# Tuning a minibinder against a type III pantothenate kinase

The target is a type III pantothenate kinase from Bacteroidota: MILIVDIGNTKTKLVWFKNNKPFKSAAFINTNFREFAVQARQYPFTSGIISCVKPTSESYKKWAKKNQLFFLSHNSKLPIKNLYQTPHTLGNDRLAAVVGAQELYPQKNILIIDAGTCITYDILTAKKEYLGGAISPGIYLRLKALHTFTGKLPLVSAKHKMHNLTGNNTQSSILSGVYNGTISEMDSIINKYHSVYKNLTVILTGGDAPYFEKALKNRIFARPELVITGLYKIFTLNNGK

The starting minibinder has 69 residues: MDKLFAKVPAEKRVEKFEKLDEKYPIAEVLEVKEDDNGSIYIFYRLEDGSVLKLYEDGTIELIEDYKKD

Predicted structure:
């Protein structure tokens, strides 16, 4: 059994693999190391991989070494060619998602969209070349920015539904601009990539993926497991498995 | 993590757990606890609805009156 650890900006996800397949999972709001270590004991494992988007403490490093966990870094062996000009700055979640896409859809031109805290767009060619992409604010960040950086706009809660194009009060104006604007952005960016890449496969992942899967006009493949699939593949390449 | 809790090699713990899960399929984790001596034990709900306690050394116990503290 292998443990996959994905420590994001807000949440930690644990996935135990058995016989090269997901067996059990856990997800929780980011916490201190001691509580993390308790959660990681839910099931036994012999080795694994950690991806962390934040600087790791010495406690995490010592625990990982003791438990045979491999830290994902820009120096890790990859099944793709990373052409990002600044690989040190590339988020581990974006890198893992690209590798996951390669694993699920080999020999395809792939646009990867991760609709989470940020919306990320990443392009992988059929020749296994990762070219980079774009970073845009997610739904919550757009709502928060309208409140945080203006004098009078309220903090509107996310409401994952279709919103009228024309809002008739401040709340419905904010919801319209955020949701309809984000949908239009995604569909337009997908259309632009289709005009450049033949036989493009579009993969959608992240916490907001179920909403955009229904809201987008373009055909997409929703894969909530994309980052975890990528981390497992990177683990096997770097441990001879 | 404290080495005192890992007296059995990880490969052996995995082997014992996989045999356990084959015989008594595990549905979910109910609780992970640490006793006064720092040993870890786990309460599992099995697919048949019963509760099983797994000790750090790999021994198991059927729990009839499980209550979360």
């Amino acid at each position: 059994m292998i443990l996959i650890v994905d420590i994001g900006n807000t949440k930690t996800k644990l996935v135990w693999f058995k016989n090269n397949k997901p067996f059990k999972s856990a997800a929780f709001i980011n916490t201190n190391f001691r509580e993390f270590a308790v959660q990681a004991r839910q099931y036994p494992f012999t080795s694994g991989i950690i991806s962390c988007v934040k600087p790791t403490s010495e406690s995490y490093k010592k625990w990982a070494k003791k438990n045979q966990l491999f830290f994902l870094s820009h120096n890790s062996k990859l099944p793709i060619k990373n052409l990002y000009q600044t690989p040190h700055t590339l988020g581990n979640d974006r890198l893992a998602a690209v590798v996951g896409a390669q694993e699920l859809y080999p020999q395809k031109n792939i646009l990867i969209i991760d609709a989470g805290t940020c919306i990320t767009y990443d392009i992988l060619t059929a020749k296994k070349e990762y070219l980079g992409g774009a970073i845009s604010p997610g739904i919550y960040l757009r709502l928060k920015a309208l409140h945080t950086f203006t004098g009078k706009l309220p903090l509107v809660s996310a409401k994952h539904k279709m919103h009228n194009l024309t809002g008739n009060n401040t709340q419905s104006s904010i919801l319209s601009g955020v949701y309809n604007g984000t949908i239009s952005e995604m569909d337009s960016i997908i259309n632009k990539y289709h005009s450049v890449y033949k036989n493009l496969t579009v993969i959608l992942t992240g916490g907001d993926a179920p909403y955009f899967e229904k809201a987008l006009k373009n055909r997409i493949f929703a894969r909530p497991e994309l980052v975890i699939t990528g981390l497992y593949k990177i683990f096997t390449l770097n441990n001879g498995k | 993590m404290d080495k005192l809790f890992a007296k059995v090699p990880a490969e052996k713990r995995v082997e014992k757990f996989e045999k356990l899960d084959e015989k008594y399929p595990i549905a979910e984790v109910l609780e992970v606890k640490e006793d006064d001596n720092g040993s870890i034990y786990i309460f599992y709900r099995l697919e048949d609805g019963s509760v099983l306690k797994l000790y750090e050394d790999g021994t198991i116990e059927l729990i009839e009156d499980y209550k979360k503290d």

The site combines a target helix (V38, R41, Q42), the following loop (Y43 to T46), strand residues K18, F23 and K24, and the target's M1. The binder meets it mainly with its first helix and first two strands.

Every structure and outcome here is a computed prediction, untested by experiment. Each design swaps binder residues in the template, meaning the best design so far.

## 1. F17->S + I42->Y

F17->S + I42->Y is predicted to make the binder far less potent than the template. The binder's F17 nestles against target M1, F23, Y43 and P44, while I42 grazes target R41 and Q42. The variant has no reliable pose. Serine probably cannot cover that hydrophobic patch, though the bulky tyrosine may share the blame.

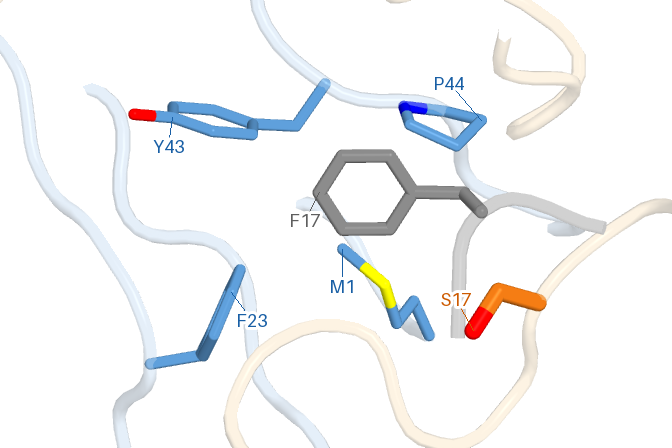
F17->S overlaid on the template's pose, with the old side chain gray, the new one orange, and target M1, F23, Y43 and P44 blue. Each close-up shows one of several predicted models, with close polar atoms joined by dashes; a bond that most other predictions lack is treated as absent in the text.

## 2. F5->L + V14->I

Modelled against the target, F5->L + V14->I shows a large loss in affinity. The binder's F5 has no stable partner, but V14, in the first helix, fits against target M1, P44, F45 and T46. Isoleucine may overfill that space, although the variant cannot be placed well enough to tell.

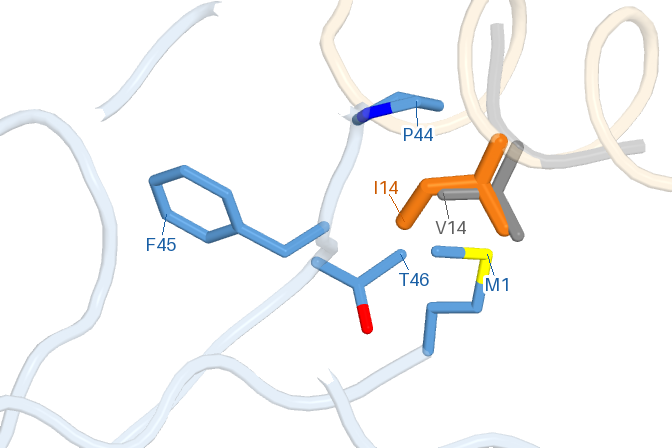
V14->I overlaid on the template's pose, beside target M1, P44, F45 and T46.

## 3. R13->W + I42->Q

R13->W + I42->Q appears to impair predicted binding severely. In the template, helix residue R13 only brushes target P44, and strand residue I42 skims target R41 and Q42. Such light contacts do not explain why the variant finds no convincing pose.

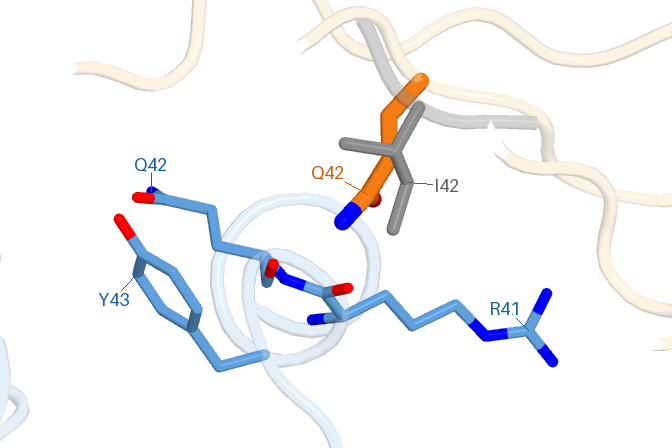
I42->Q overlaid on the template's pose, beside target R41, Q42 and Y43.

## 4. A10->S + E28->V

Were the binder to take on A10->S + E28->V, the expected result would be much weaker binding. Its helix residue A10 rests on target T46, and strand residue E28 grazes target Y43. No dependable pose remains. Serine's hydroxyl might suit a close nonpolar contact poorly, but either swap could be responsible.

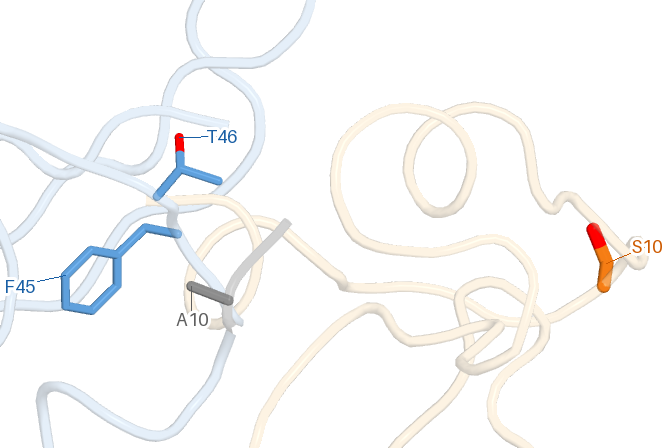
A10->S overlaid on the template's pose, beside target F45 and T46.

## 5. M1->F + V29->I

M1->F + V29->I sharply weakens computed affinity. The binder's M1 leans on target R41, and V29, in the first strand, sits against target Q42 and Y43. The variant's placement is uncertain. Both swaps add bulk, so crowding is one possible cause.

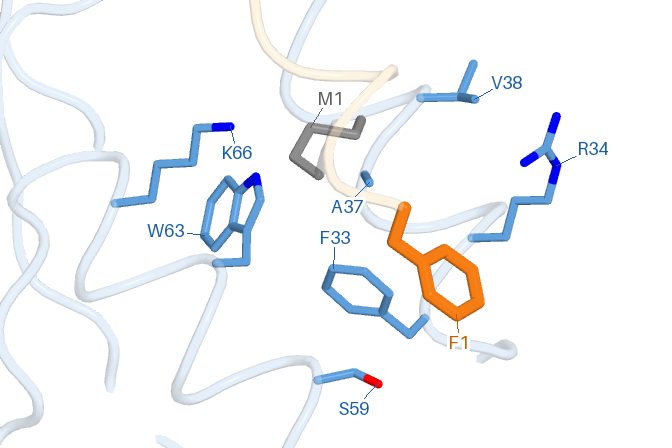
M1->F with target residues including F33, A37, S59 and W63.

## 6. M1->W + K3->D

M1->W + K3->D is predicted to leave the binder less potent. Both swaps lie in its opening loop, where M1 meets target R41 and K3 has no lasting contact. The new pose is unreliable. Both aromatic replacements at position 1 accompany losses, though neither is tested alone.

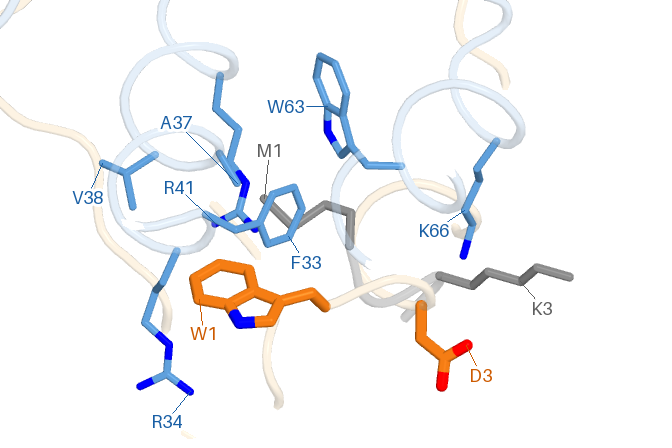
M1->W + K3->D with target residues including F33, R41 and W63.

## 7. E18->L + I42->T

E18->L + I42->T, modelled against the target, loses affinity. On the binder's helix, leucine keeps glutamate's contact with target K18 and adds target M1. T42 grazes target R41 and Q42 as isoleucine does, and binder V32 gains target R41. The added packing does not explain the loss, though removing a negative charge beside a lysine might contribute.

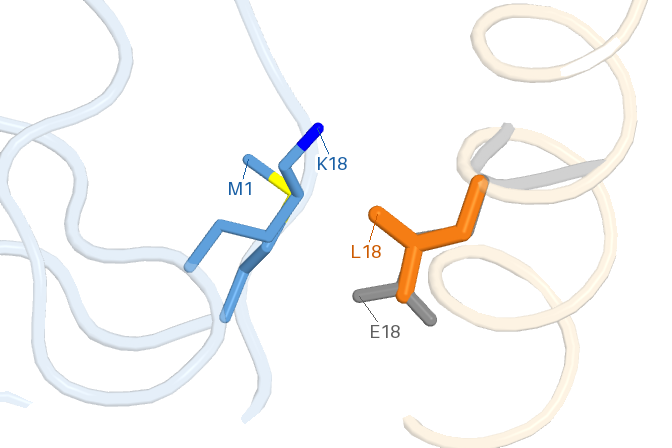
E18->L beside target M1 and K18.

## 8. F17->Y + Y44->I

F17->Y + Y44->I appears to damage modelled binding badly, leaving no trustworthy pose. Tyrosine at 17 would bring a hydroxyl into the patch of target M1, F23, Y43 and P44. On the second strand, binder Y44 lies against target Y43 and hydrogen-bonds to the backbone of target Q42, which an isoleucine side chain cannot do. Either change could be costly.

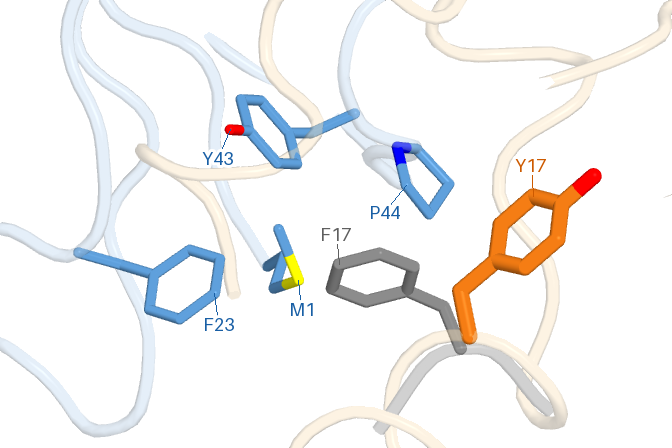
F17->Y overlaid on the template's pose, beside target M1, F23, Y43 and P44.

## 9. F5->P + E18->L

With F5->P + E18->L, the binder would be expected to bind far more weakly. Its F5 has no regular contact, E18 touches target K18, and the variant cannot be confidently placed. Proline may distort the opening loop, but E18->L, shared with design 7, is also suspect.

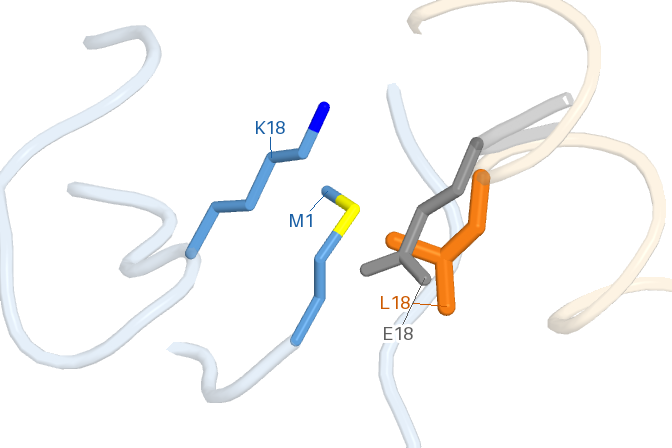
E18->L overlaid on the template's pose, beside target M1 and K18.

## 10. D2->E + V29->A

D2->E + V29->A improves predicted affinity. In the binder's opening loop, D2 hardly reaches target K66, whereas the longer glutamate forms a salt bridge with it. A29 keeps valine's packing against target Q42 and Y43 and adds a backbone hydrogen bond to Y43, perhaps because a smaller side chain lets the strand settle closer. Either swap may supply the gain, and both enter the template.

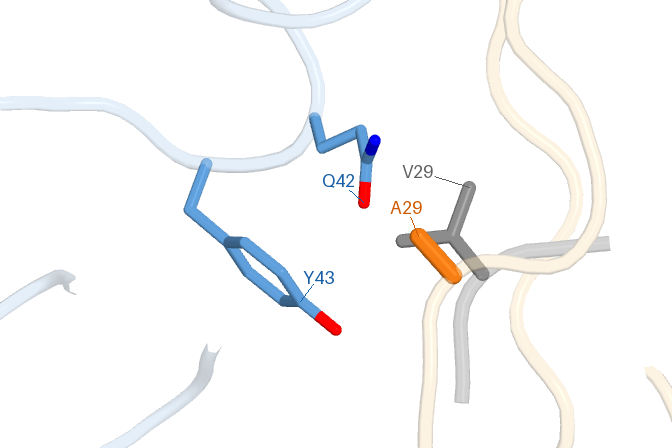
V29->A beside target Q42 and Y43.

## 11. A10->R + E28->S

A10->R + E28->S is predicted to render the binder far less potent than the new template. Arginine keeps alanine's contact with target T46, reaches N67 and Q68, and hydrogen-bonds to the backbone of target K66. Binder E28 brushes target K24 and Y43, while serine brushes only Y43. The extra contacts do not explain the drop. Both swaps make the binder more positive, which may suit this lysine-rich surface poorly.

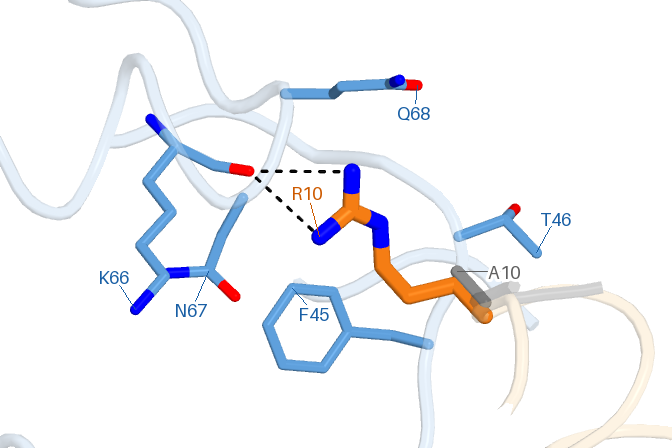
A10->R beside target F45, T46, K66, N67 and Q68.

## 12. R13->K + D21->E

R13->K + D21->E shows a large computed loss in affinity. Both helix positions touch lightly in this template, R13 at target P44 and D21 at target K18 and F23. The swaps preserve charge, yet no credible pose emerges, and the contacts offer no clear reason.

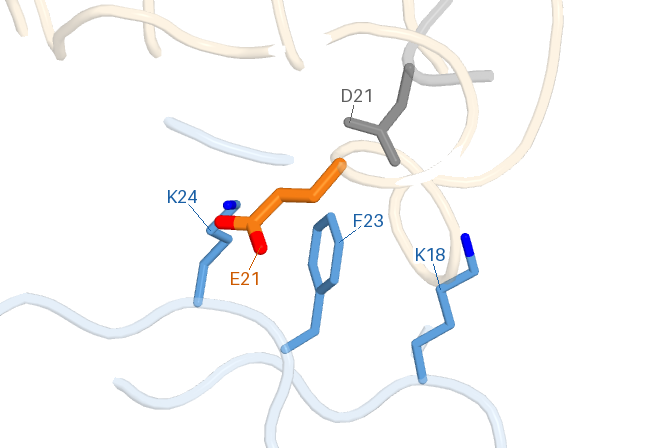
D21->E overlaid on the template's pose, beside target K18, F23 and K24.

## 13. E34->L + I40->V

E34->L + I40->V appears to improve predicted binding. On the binder's first strand, position 34 trades a salt bridge with target R34 for a glancing contact with target V38. On the second, valine keeps isoleucine's packing against target R41.

The new packing is in the opening loop: binder M1 settles on target F33 and S59, and binder L4 on target R34. Releasing R34 may help that loop dock, though neither swap is isolated. Both join the template.

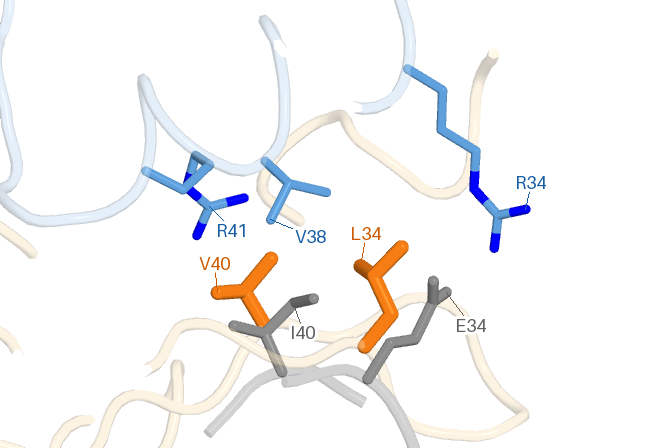
E34->L + I40->V beside target R34, V38 and R41.

## 14. E2->K + N37->D

Were the binder to adopt E2->K + N37->D, predicted binding would hardly change, so the template stays. Its E2 now only skims target K62, and lysine finds no steady partner. Loop position 37 has none before or after. The earlier salt bridge from position 2 seems dispensable in this template.

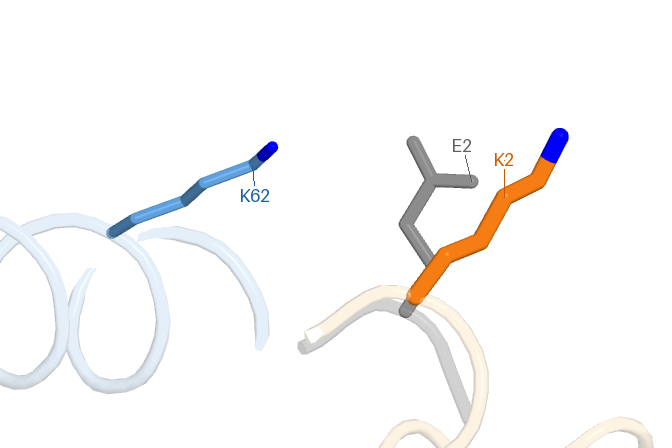
E2->K beside target K62.

## 15. L4->P + Y44->F

L4->P + Y44->F greatly weakens modelled affinity. Binder L4 rests on target R34 and A37 and makes a backbone hydrogen bond to target R41. Proline, rigid and lacking a backbone NH, keeps none of this. Binder M1 also leaves target F33 and S59, and binder F5 leaves target W63. F44 still meets target Y43 but has no hydroxyl for the backbone of target Q42. Both swaps plausibly contribute.

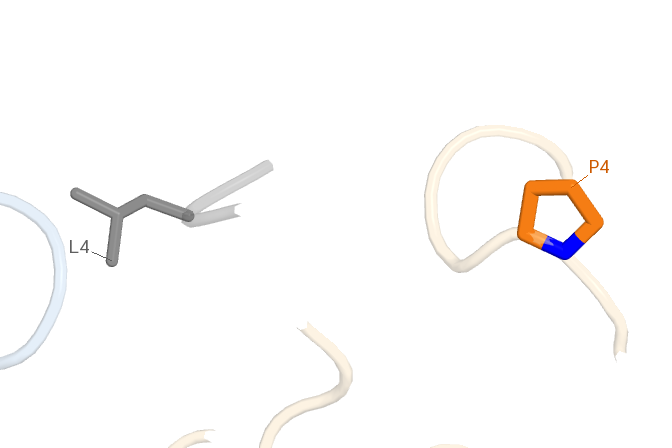
L4->P with the template overlaid on the new pose and no target residue near enough to draw.

## 16. A27->K + V32->A

A27->K + V32->A is predicted to leave the binder about equally potent, and neither first-strand swap is kept. Position 27 holds its hydrogen bond to target K24, presumably because it uses the backbone. V32 touches target V38, R41 and Q42, while alanine reaches only V38. The binder's helix also loses contacts, from V14 to target T46 and from E18 and D21 to target K18. Why this costs so little is unclear.

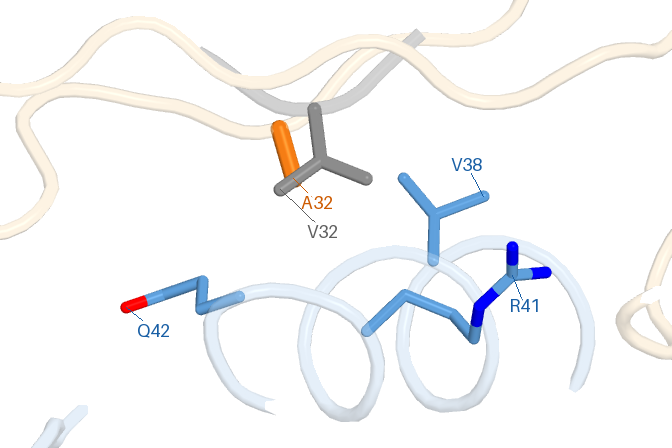
V32->A beside target V38, R41 and Q42.

## 17. K7->D + K12->E

K7->D + K12->E, modelled against the target, gives a loss in affinity. Neither loop position 7 nor helix position 12 holds the target, before or after. Yet binder M1 loses target F33 and S59, and binder L4 loses target R34. The charge reversals may unsettle the opening loop indirectly.

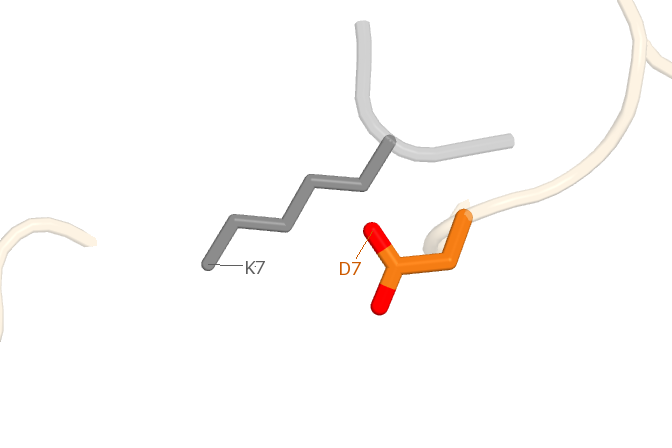
K7->D, with no target residue near enough to draw.

## 18. V32->A + I42->T

V32->A + I42->T appears to impair predicted binding heavily. Binder position 32 loses target V38 and R41 but keeps Q42, which position 42 touches both before and after. V32->A is tolerated in design 16, whereas I42->T also accompanies a loss in design 7. That points tentatively to the polar threonine, or to trimming both strands at once.

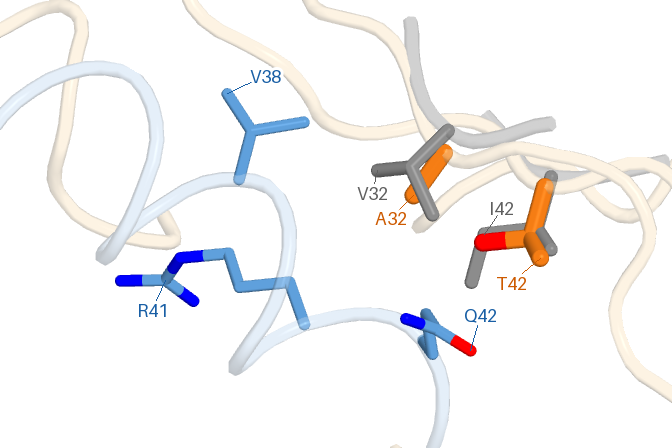
V32->A + I42->T beside target V38, R41 and Q42.

## What this target wants

The best binder is design 13, which carries D2->E + V29->A + E34->L + I40->V. It has a confidently modelled interface and is predicted to bind far better than the start.

Its sequence is: MEKLFAKVPAEKRVEKFEKLDEKYPIAEALEVKLDDNGSVYIFYRLEDGSVLKLYEDGTIELIEDYKKD

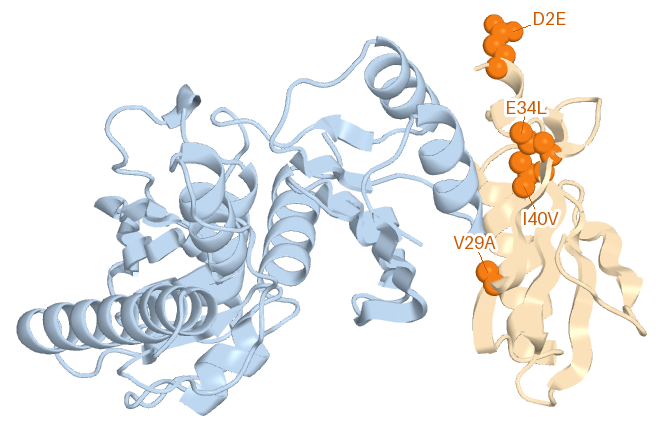
The final complex, with the target pale blue, the binder pale orange and side chains that differ from the start as orange spheres.

Because swaps come in pairs, single-position preferences are inferences. On the binder's helix, the predictions favor a close hydrophobic fit: small A10 against target T46, and V14 and F17 on the patch around target M1 and P44. Acidic E18 and D21 face target K18.

On the strands, they favor backbone hydrogen bonds from I26 and A27 to target K24, and from a small A29 to target Y43. Nonpolar V32, V40 and I42 line the target helix, and Y44 offers its hydroxyl to the backbone of target Q42. In the opening loop, they favor hydrophobic M1, L4 and F5 against target F33, R34 and W63, respectively.

Positions 2, 27 and 37 look tolerant. The predictions argue against proline in the opening loop, aromatics at 1, extra bulk at 10, 14 or 29, polar groups at 17 or 42, and making both 7 and 12 acidic.